# Reading the Interface Between an Antibody Fv and a Rhizobium Histidine Kinase

The starting design was an antibody Fv that lay across a largely helical surface of its target, a histidine kinase from Rhizobium. All structures and binding outcomes described here were predicted computationally rather than measured.

Target sequence: MRQKTLQSTSAPEADTVTDRLVIASRYSECLRRLSRTAERVRHADLATVLMEVARCIDRMRDDIAVNDDGTEVLRRAARLIGTVERLVDREAKTSFLH

Starting design: VH: EVQLVQSGAEVKKPGASVKVSCKASGYTFTDFFMHWVRQAPGQGLEWIGGINPDSGFTKYRRKFQGRVTMTADTSTSTVYMELSSLRSEDTAVYYCTRNIPYGLFLALGYWGQGTLVTVSS VL: DVQVTQSPSSLSASVGDRVTITCRSSQSLYSSQIDSEVSWYLHKPGKAPQLLIYGASSRASGVPDRFSGSGSGTDFTLTISSLQPEDFATYYCLQEFLPTGTFGQGTKVEIK

Predicted complex (target, then binder):
């Protein structure tokens, strides 16, 4: 009988220090982008919180990369990004023509 | 090692203000939020709010909004919590507390010794 | 403001018993999407609270493996698999609703 875990909890399988550094930087940049979008749709409190989370990730980046407990920070950030993208993109209206 | 050392006990009258200090050591002060939690006699724990010492960003529980002010002095690695318009129900032990490195905001692993604030006529 | 309710409010138990404490929040929409983070604390009179569990299921450094956490969304559970004499205390959950948090009212675990 062959019953294996059919999928991992995240898309990348490699939990190398380099991969975690890249992921942390991507999440920080995404949070900063979402903060700007939240400001444009007049969610100022959300924009400020997103910027503070991005700053936290930046300061912890090296610790996130070298410690397995750091994957929990990345998981939390990914969930936050996903939820905020849905909220903010729904609020952002159709852009005008070029 | 992480240490959080708070100012001493206070006795205040209703309507006054109190300012409690929390001096941090053993880590980079600006890397972590600092939070304040209180416990009134016979009651549970209550989160009051938090501050990012790096940016000065603050967020408070709604019931304290307008009565609480948190500030940070990076030159002394000290956070302050000021609570105004004191009432008898504000009598409590007040703790400053910091999250663990891998708990983003509210995994509160380091605690000050507590400061008793007594509000009485 | 979100309400967080622990169950039970108190219990009596003997050394060696299995203890289960639950933590539920009233705000389901944001809780299921943003704030599945919970932490659990042990609190004894005259001492600062002690972090036991963070991220719903991760044990803090130095916490014995008889403590475990589980749950998601609005419902979370702390389990003590075999109660020890030092475990008689009041237990609190803290649910994070980024950037705020709310403690449950506490569960007092007493000697039977």
């Amino acid at each position: 009988m062959r019953q294996k875990t059919l999928q991992s909890t995240s898309a990348p399988e490699a939990d190398t220090v380099t991969d975690r550094l890249v992921i942390a930087s991507r999440y920080s940049e995404c949070l900063r982008r979402l903060s700007r979008t939240a400001e444009r749709v007049r969610h100022a409190d959300l924009a400020t919180v997103l910027m503070e989370v991005a700053r936290c990730i930046d300061r912890m980046r090296d610790d996130i990369a070298v410690n397995d407990d750091g994957t929990e920070v990345l998981r939390r950030a990914a969930r936050l990004i996903g939820t905020v993208e849905r909220l903010v993109d729904r609020e952002a209206k159709t852009s005008f023509l070029h | 090692e992480v240490q959080l050392v708070q100012s001493g006990a206070e006795v205040k009258k209703p309507g006054a203000s109190v300012k409690v200090s929390c001096k941090a050591s053993g880590y980079t002060f600006t890397d972590f939020f600092m939070h304040w939690v209180r416990q009134a006699p016979g009651q549970g724990l209550e989160w009051i709010g938090g501050i990012n010492p790096d940016s000065g960003f603050t967020k408070y529980r709604r019931k304290f909004q307008g009565r609480v002010t948190m500030t940070a002095d990076t030159s002394t690695s000290t956070v302050y919590m000021e609570l105004s318009s004191l009432r008898s129900e504000d009598t409590a032990v007040y703790y400053c507390t910091r999250n663990i490195p891998y708990g983003l905001f509210l995994a509160l692993g380091y605690w000050g010794q507590g400061t008793l604030v007594t509000v009485s006529s | 403001d979100v309400q967080v309710t622990q169950s039970p409010s108190s219990l009596s138990a003997s050394v060696g018993d299995r203890v289960t404490i639950t933590c539920r929040s009233s705000q389901s929409l944001y809780s299921s999407q943003i704030d599945s983070e919970v932490s659990w604390y042990l609190h004894k009179p005259g001492k600062a609270p002690q972090l036991l569990i963070y991220g719903a299921s991760s044990r803090a450094s130095g916490v014995p493996d008889r403590f475990s956490g589980s749950g998601s969304g609005t419902d979370f559970t702390l389990t003590i698999s075999s109660l020890q004499p030092e475990d008689f205390a009041t237990y609190y959950c803290l649910q994070e609703f980024l950037p705020t948090g709310t403690f449950g009212q506490g569960t007092k675990v007493e000697i039977k």

Binder residues are marked HC (heavy chain) or LC (light chain), and unmarked residues belong to the target. Numbering runs sequentially along each chain.

HC Asp31 and HC Asp54 formed salt bridges with target Arg59, while HC Asn52 and HC Ser55 hydrogen-bonded to Glu52. In CDR-H3, HC Tyr102 rested against the stretch from Asp63 to Gly70, and HC Phe105 touched Val53. LC Leu98 and LC Pro99 covered Val49, and LC Glu37 and LC Glu96 paired with Arg76.

Each design below was compared with the parent, meaning the best design up to that point.

## Design 1: LC Tyr54Arg

Swapping in LC Tyr54Arg gave a stronger predicted binder. The tyrosine, a framework residue, had only grazed target Asp69. Arginine formed salt bridges with both Asp69 and Glu72, suggesting that a long, positive side chain suited this acidic patch. This design became the parent.

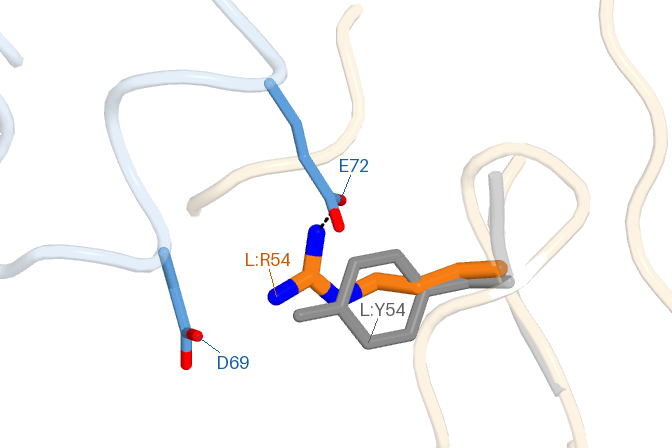
LC Tyr54Arg beside target Asp69 and Glu72, with the old side chain in gray, the new one in orange and target residues in blue. Dashes in these pictures mark polar contacts in a single prediction; a bond that most other predictions lack is treated as absent in the text.

## Design 2: HC Lys59Asn and LC Asp35His

For HC Lys59Asn with LC Asp35His, the predicted outcome was a large loss of affinity. In the parent, HC Lys59 in CDR-H2 paired with target Asp45, and LC Asp35 in CDR-L1 with Arg79. The variant could not be placed reliably, but giving up both complementary charges was a plausible cause.

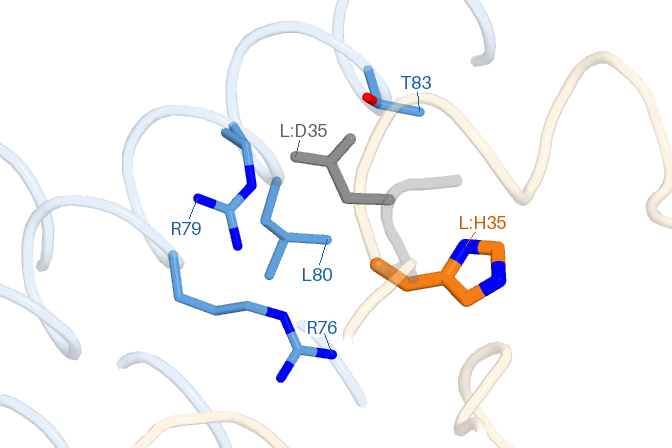
LC Asp35His, overlaid on the parent's pose, near target Arg76, Arg79, Leu80 and Thr83.

## Design 3: LC Asp35Ser and LC Glu96Asp

With LC Asp35Ser and LC Glu96Asp, the modelled grip on the target was far looser than before. No dependable pose emerged. Serine lacked the charge that had engaged Arg79. Aspartate kept the charge of LC Glu96 in CDR-L3, but may have been too short to bridge to Arg76.

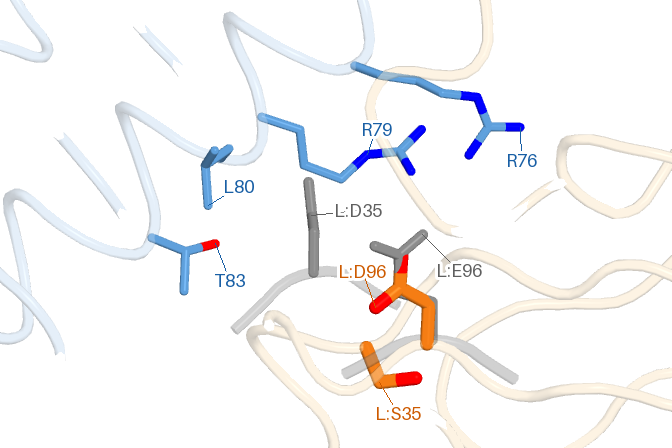
LC Asp35Ser and LC Glu96Asp with target Arg76, Arg79, Leu80 and Thr83.

## Design 4: HC Phe105His and LC Glu96Trp

Our calculations indicated that HC Phe105His with LC Glu96Trp strongly disfavored complex formation. The parent's phenylalanine lay against Val53, and its glutamate paired with Arg76. A more polar ring probably suited the valine less well, and tryptophan offered the arginine bulk without charge, although the new geometry was uncertain.

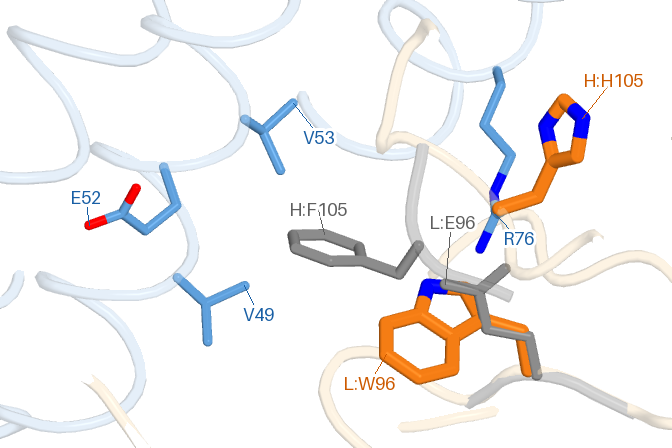
HC Phe105His and LC Glu96Trp, overlaid on the parent's pose, with target Val49, Glu52, Val53 and Arg76.

## Design 5: HC Phe57Tyr

When binding was computed for HC Phe57Tyr, the result was approximate parity with the parent. This CDR-H2 ring kept its contact with Thr48 and traded Val49 for Asp45. The added hydroxyl seemed to be tolerated without offering much, and the swap was not carried forward.

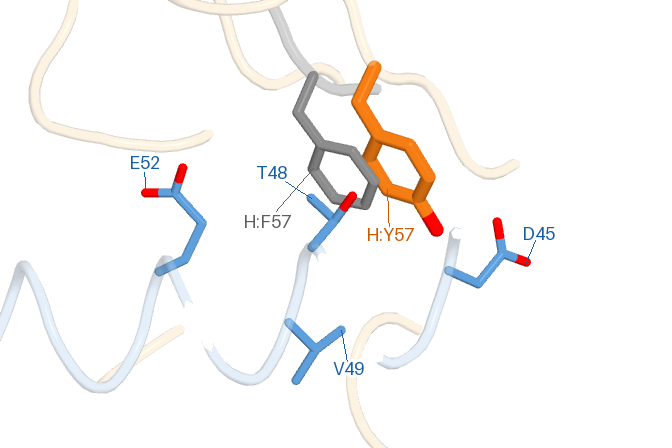
HC Phe57Tyr with target Asp45, Thr48, Val49 and Glu52.

## Design 6: LC Ile34Val and LC Glu96Ser

In silico, affinity declined sharply with LC Ile34Val and LC Glu96Ser. Valine shortened a CDR-L1 side chain that had leaned on Thr83, and serine could not form the salt bridge to Arg76. With no trustworthy pose and both swaps made together, their effects could not be separated.

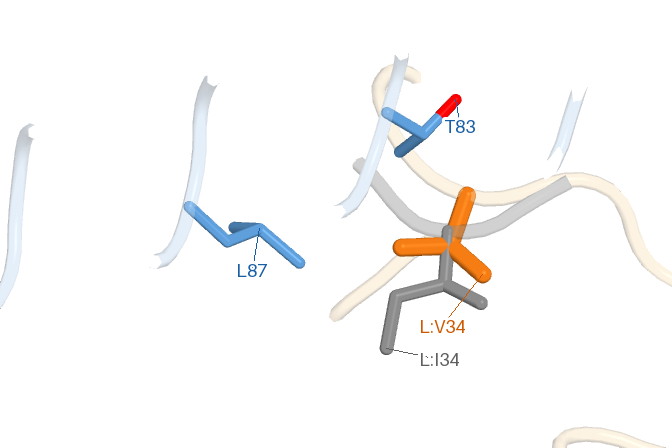
LC Ile34Val near target Thr83 and Leu87.

## Design 7: HC Asp31Glu and HC Phe33Asn

Swapping in HC Asp31Glu and HC Phe33Asn left a much weaker predicted binder. In the parent's CDR-H1, HC Asp31 lay against Arg59 and hydrogen-bonded to it through the backbone, while HC Phe33 covered Glu52. The variant's placement was unresolved. Losing the broad aromatic face may have mattered, as may lengthening the acid.

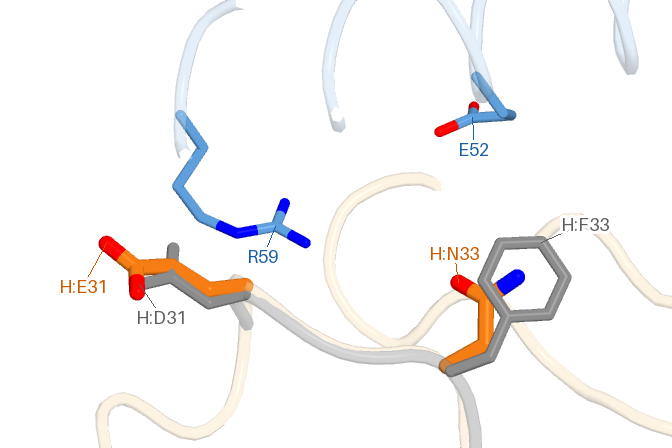
HC Asp31Glu and HC Phe33Asn, overlaid on the parent's pose, with target Glu52 and Arg59.

## Design 8: HC Leu104Val and HC Phe105Val

The prediction for HC Leu104Val with HC Phe105Val was a large drop in affinity. Both original CDR-H3 residues had touched Val53, and the leucine also reached Arg76. Valines are hydrophobic too, but were perhaps too short to fill this space. No reliable complex was available to confirm that reading.

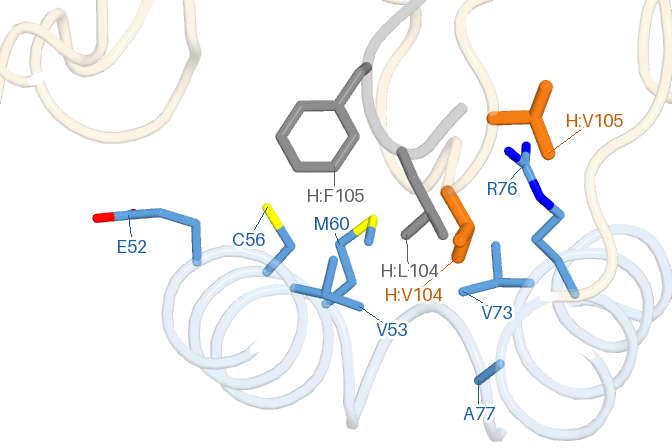
HC Leu104Val and HC Phe105Val, overlaid on the parent's pose, among target residues including Val53, Cys56, Val73 and Arg76.

## Design 9: HC Phe57Trp and LC Glu96Arg

The variant carrying HC Phe57Trp and LC Glu96Arg had a far looser predicted grip than the parent. Its pose was uncertain, but the charge reversal would be expected to turn attraction to Arg76 into repulsion. Tryptophan might also have crowded Thr48 and Val49, where the phenylalanine had sat.

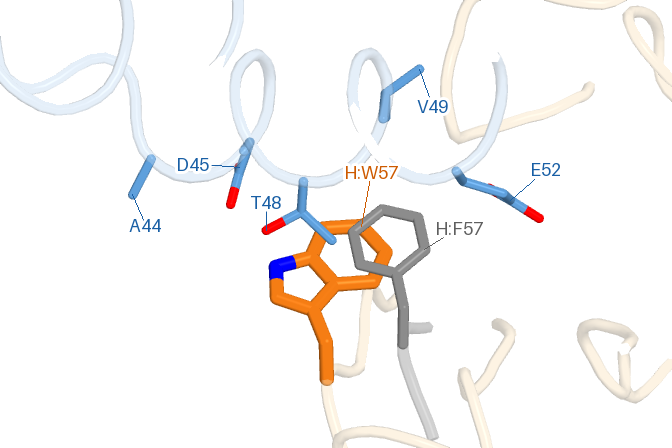
HC Phe57Trp with target Ala44, Asp45, Thr48, Val49 and Glu52.

## Design 10: LC Pro99Trp

Our calculations indicated that LC Pro99Trp disfavored complex formation. The CDR-L3 proline had rested on Val49, whereas the tryptophan variant found no convincing placement. Its fused rings may have been too large for the site.

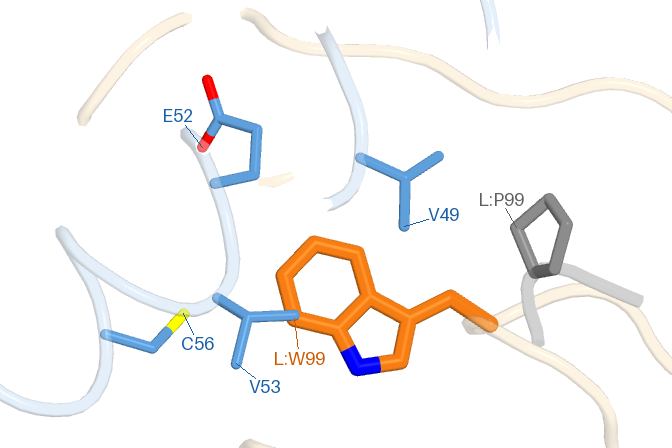
LC Pro99Trp with target Val49, Glu52, Val53 and Cys56.

## Design 11: LC Ile34His and LC Arg54Leu

Computed binding for LC Ile34His with LC Arg54Leu showed a large loss relative to the parent. Leucine could not maintain the salt bridges to Asp69 and Glu72, and histidine put a polar ring where isoleucine had met Thr83. Either could have contributed, and the modelled pose was too doubtful to say more.

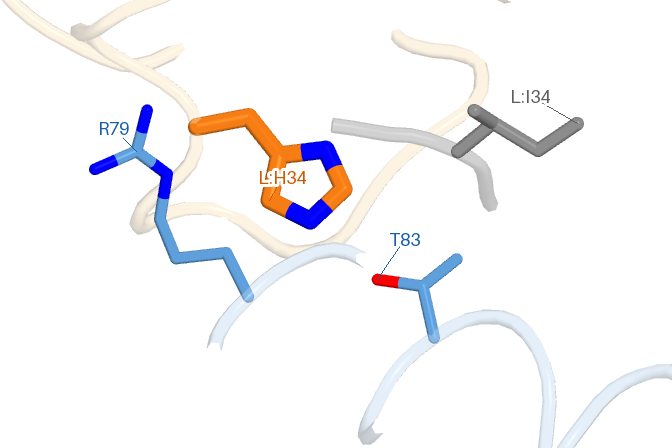
LC Ile34His, overlaid on the parent's pose, near target Arg79 and Thr83.

## Design 12: HC Tyr102Asp and LC Gln33Arg

In silico, affinity fell steeply with HC Tyr102Asp and LC Gln33Arg. HC Tyr102 had spread across Asp63, Asn67, Asp69, Gly70 and Val73, hydrogen-bonding to Asn67. Aspartate probably sacrificed that packing while bringing negative charge into an acidic area. LC Gln33 had made a backbone hydrogen bond to Thr83, whose fate was unclear without a credible pose.

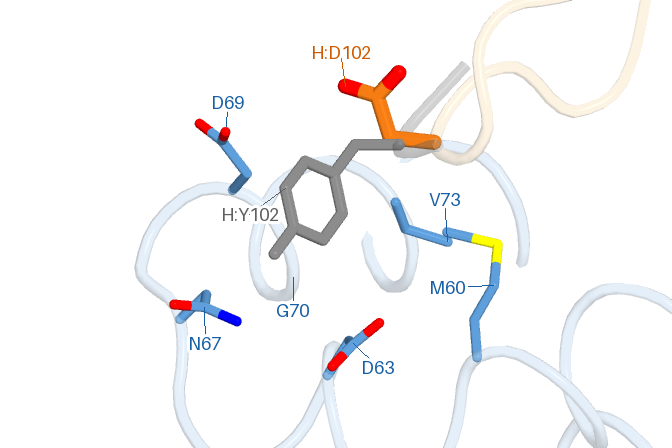
HC Tyr102Asp among target Met60, Asp63, Asn67, Asp69, Gly70 and Val73.

## Design 13: HC Ala107Tyr and LC Pro99Phe

Swapping in HC Ala107Tyr and LC Pro99Phe produced a much stronger predicted binder. HC Ala107 in CDR-H3 had made no consistent contact, but tyrosine hydrogen-bonded to Glu72 and Arg76. LC Phe99 kept the proline's contact with Val49 and added Glu52 and Val53, so a single ring apparently fitted where tryptophan had not.

Elsewhere, HC Phe105 shifted from Val53 to Val73 and Arg76, and HC Lys59 lost its salt bridge to Asp45. Neither swap could be credited alone, and both passed into the new parent.

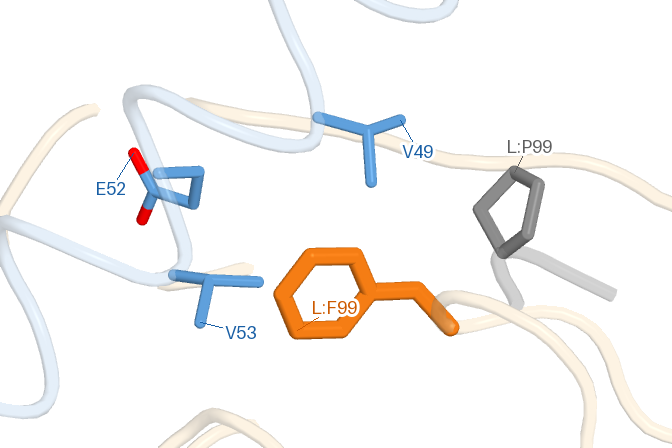
LC Pro99Phe with target Val49, Glu52 and Val53.

## Design 14: LC Arg54Tyr

For the reversion LC Arg54Tyr, the predicted outcome was a loss of affinity. The salt bridges to Asp69 and Glu72 disappeared, tyrosine made no lasting contact in their place, and some CDR-H3 packing was lost too. This supported the value of a positive charge here, and the arginine stayed.

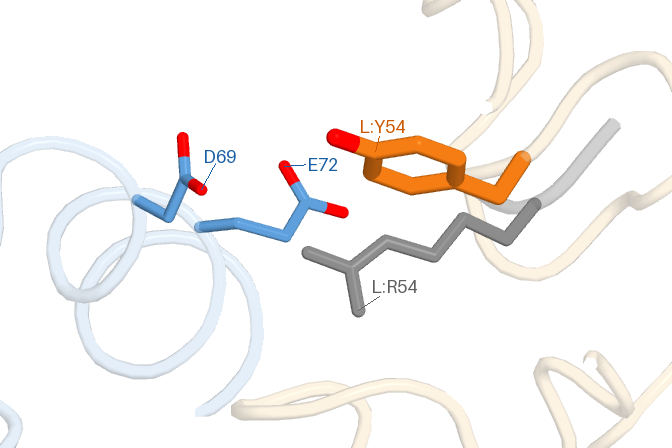
LC Arg54Tyr beside target Asp69 and Glu72.

## Design 15: HC Phe105Val and LC Tyr30Gln

With HC Phe105Val and LC Tyr30Gln, the modelled grip was looser than before. Valine still touched Arg76 but no longer reached Val73, and LC Arg54 lost its bridge to Glu72. Neither side chain at LC position 30 engaged the target consistently. That pointed toward the smaller CDR-H3 residue as the cause, without isolating it.

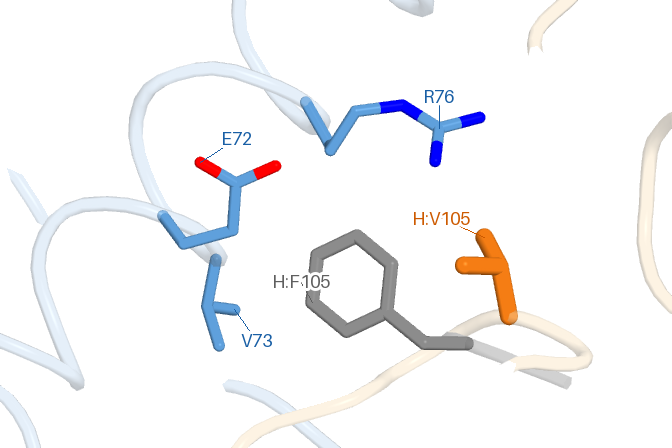
HC Phe105Val with target Glu72, Val73 and Arg76.

## Design 16: HC Phe32Tyr and LC Ser32Ile

Our calculations indicated that HC Phe32Tyr with LC Ser32Ile favored complex formation. In CDR-L1, the serine had lacked a stable partner, whereas isoleucine settled against Thr83 and Leu87. LC Tyr30 also gained contacts with Asp45 and Val49, and LC Phe99 with Cys56, while HC Phe57 left Val49.

HC position 32 made no regular contact before or after. Added nonpolar packing by the light chain was therefore the likelier explanation, though the swaps were not tested separately. Both were kept.

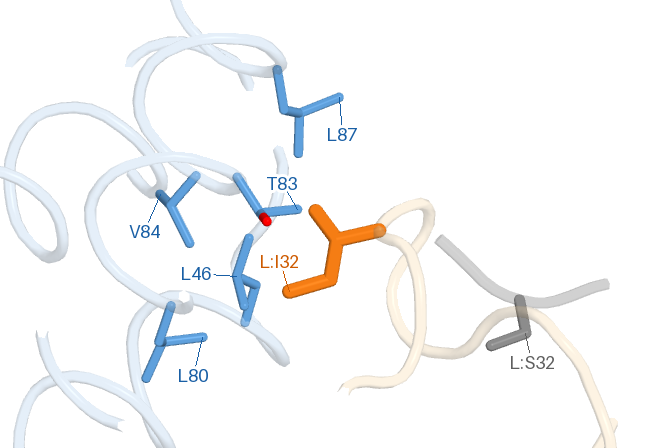
LC Ser32Ile, with the parent overlaid on the new pose, near target Leu46, Leu80, Thr83, Val84 and Leu87.

## The resulting design

Design 16 was the best overall, with far better predicted binding than the start and a confidently modelled interface. It carried HC Phe32Tyr, HC Ala107Tyr, LC Ser32Ile, LC Tyr54Arg and LC Pro99Phe. Some contacts varied between models: in the final one, LC Arg54 bridged only to Asp69, and the HC Tyr107 hydrogen bonds were not evident.

Final sequence: VH: EVQLVQSGAEVKKPGASVKVSCKASGYTFTDYFMHWVRQAPGQGLEWIGGINPDSGFTKYRRKFQGRVTMTADTSTSTVYMELSSLRSEDTAVYYCTRNIPYGLFLYLGYWGQGTLVTVSS VL: DVQVTQSPSSLSASVGDRVTITCRSSQSLYSIQIDSEVSWYLHKPGKAPQLLIRGASSRASGVPDRFSGSGSGTDFTLTISSLQPEDFATYYCLQEFLFTGTFGQGTKVEIK

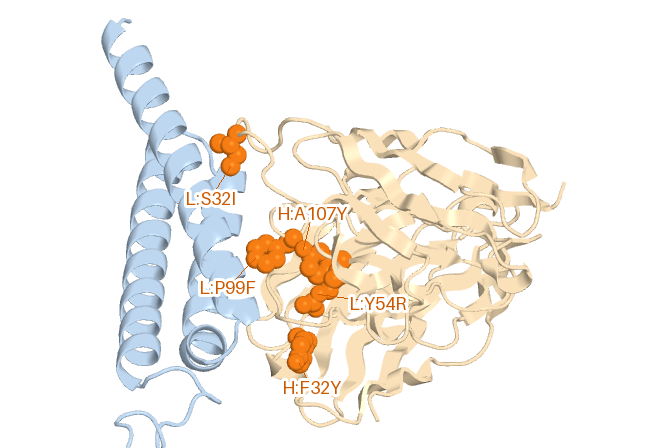
The whole final complex, with the target in pale blue, the binder in pale orange and side chains that differ from the start as orange spheres.

## What this target wants from a binder

The predictions favored charges matched to each patch of the target: arginine at LC 54 near Asp69 and Glu72, glutamate at LC 96 facing Arg76, and aspartate at LC 35 facing Arg79. Only LC 54 was tested alone, but every design that replaced either acid fared far worse. In the final model, HC Asp31 and HC Asp54 likewise paired with Arg59, while HC Asn52 and HC Ser55 hydrogen-bonded to Glu52.

They also favored substantial aromatic or nonpolar side chains along the helices. These included HC Phe33 and HC Leu104 at Cys56, HC Tyr102 between Asp63 and Val73, HC Phe105 on Val73 and Arg76, LC Phe99 over Val49 and Val53, and LC Ile32 on Thr83 and Leu87. Tyrosine at HC 107 accompanied the largest gain, and HC 57 accepted phenylalanine or tyrosine about equally.

The changes to avoid, judged mostly from paired swaps, were removing or reversing the matched charges, shrinking the CDR-H3 packing residues, placing an acid at HC 102, and putting a ring as large as tryptophan at LC 99.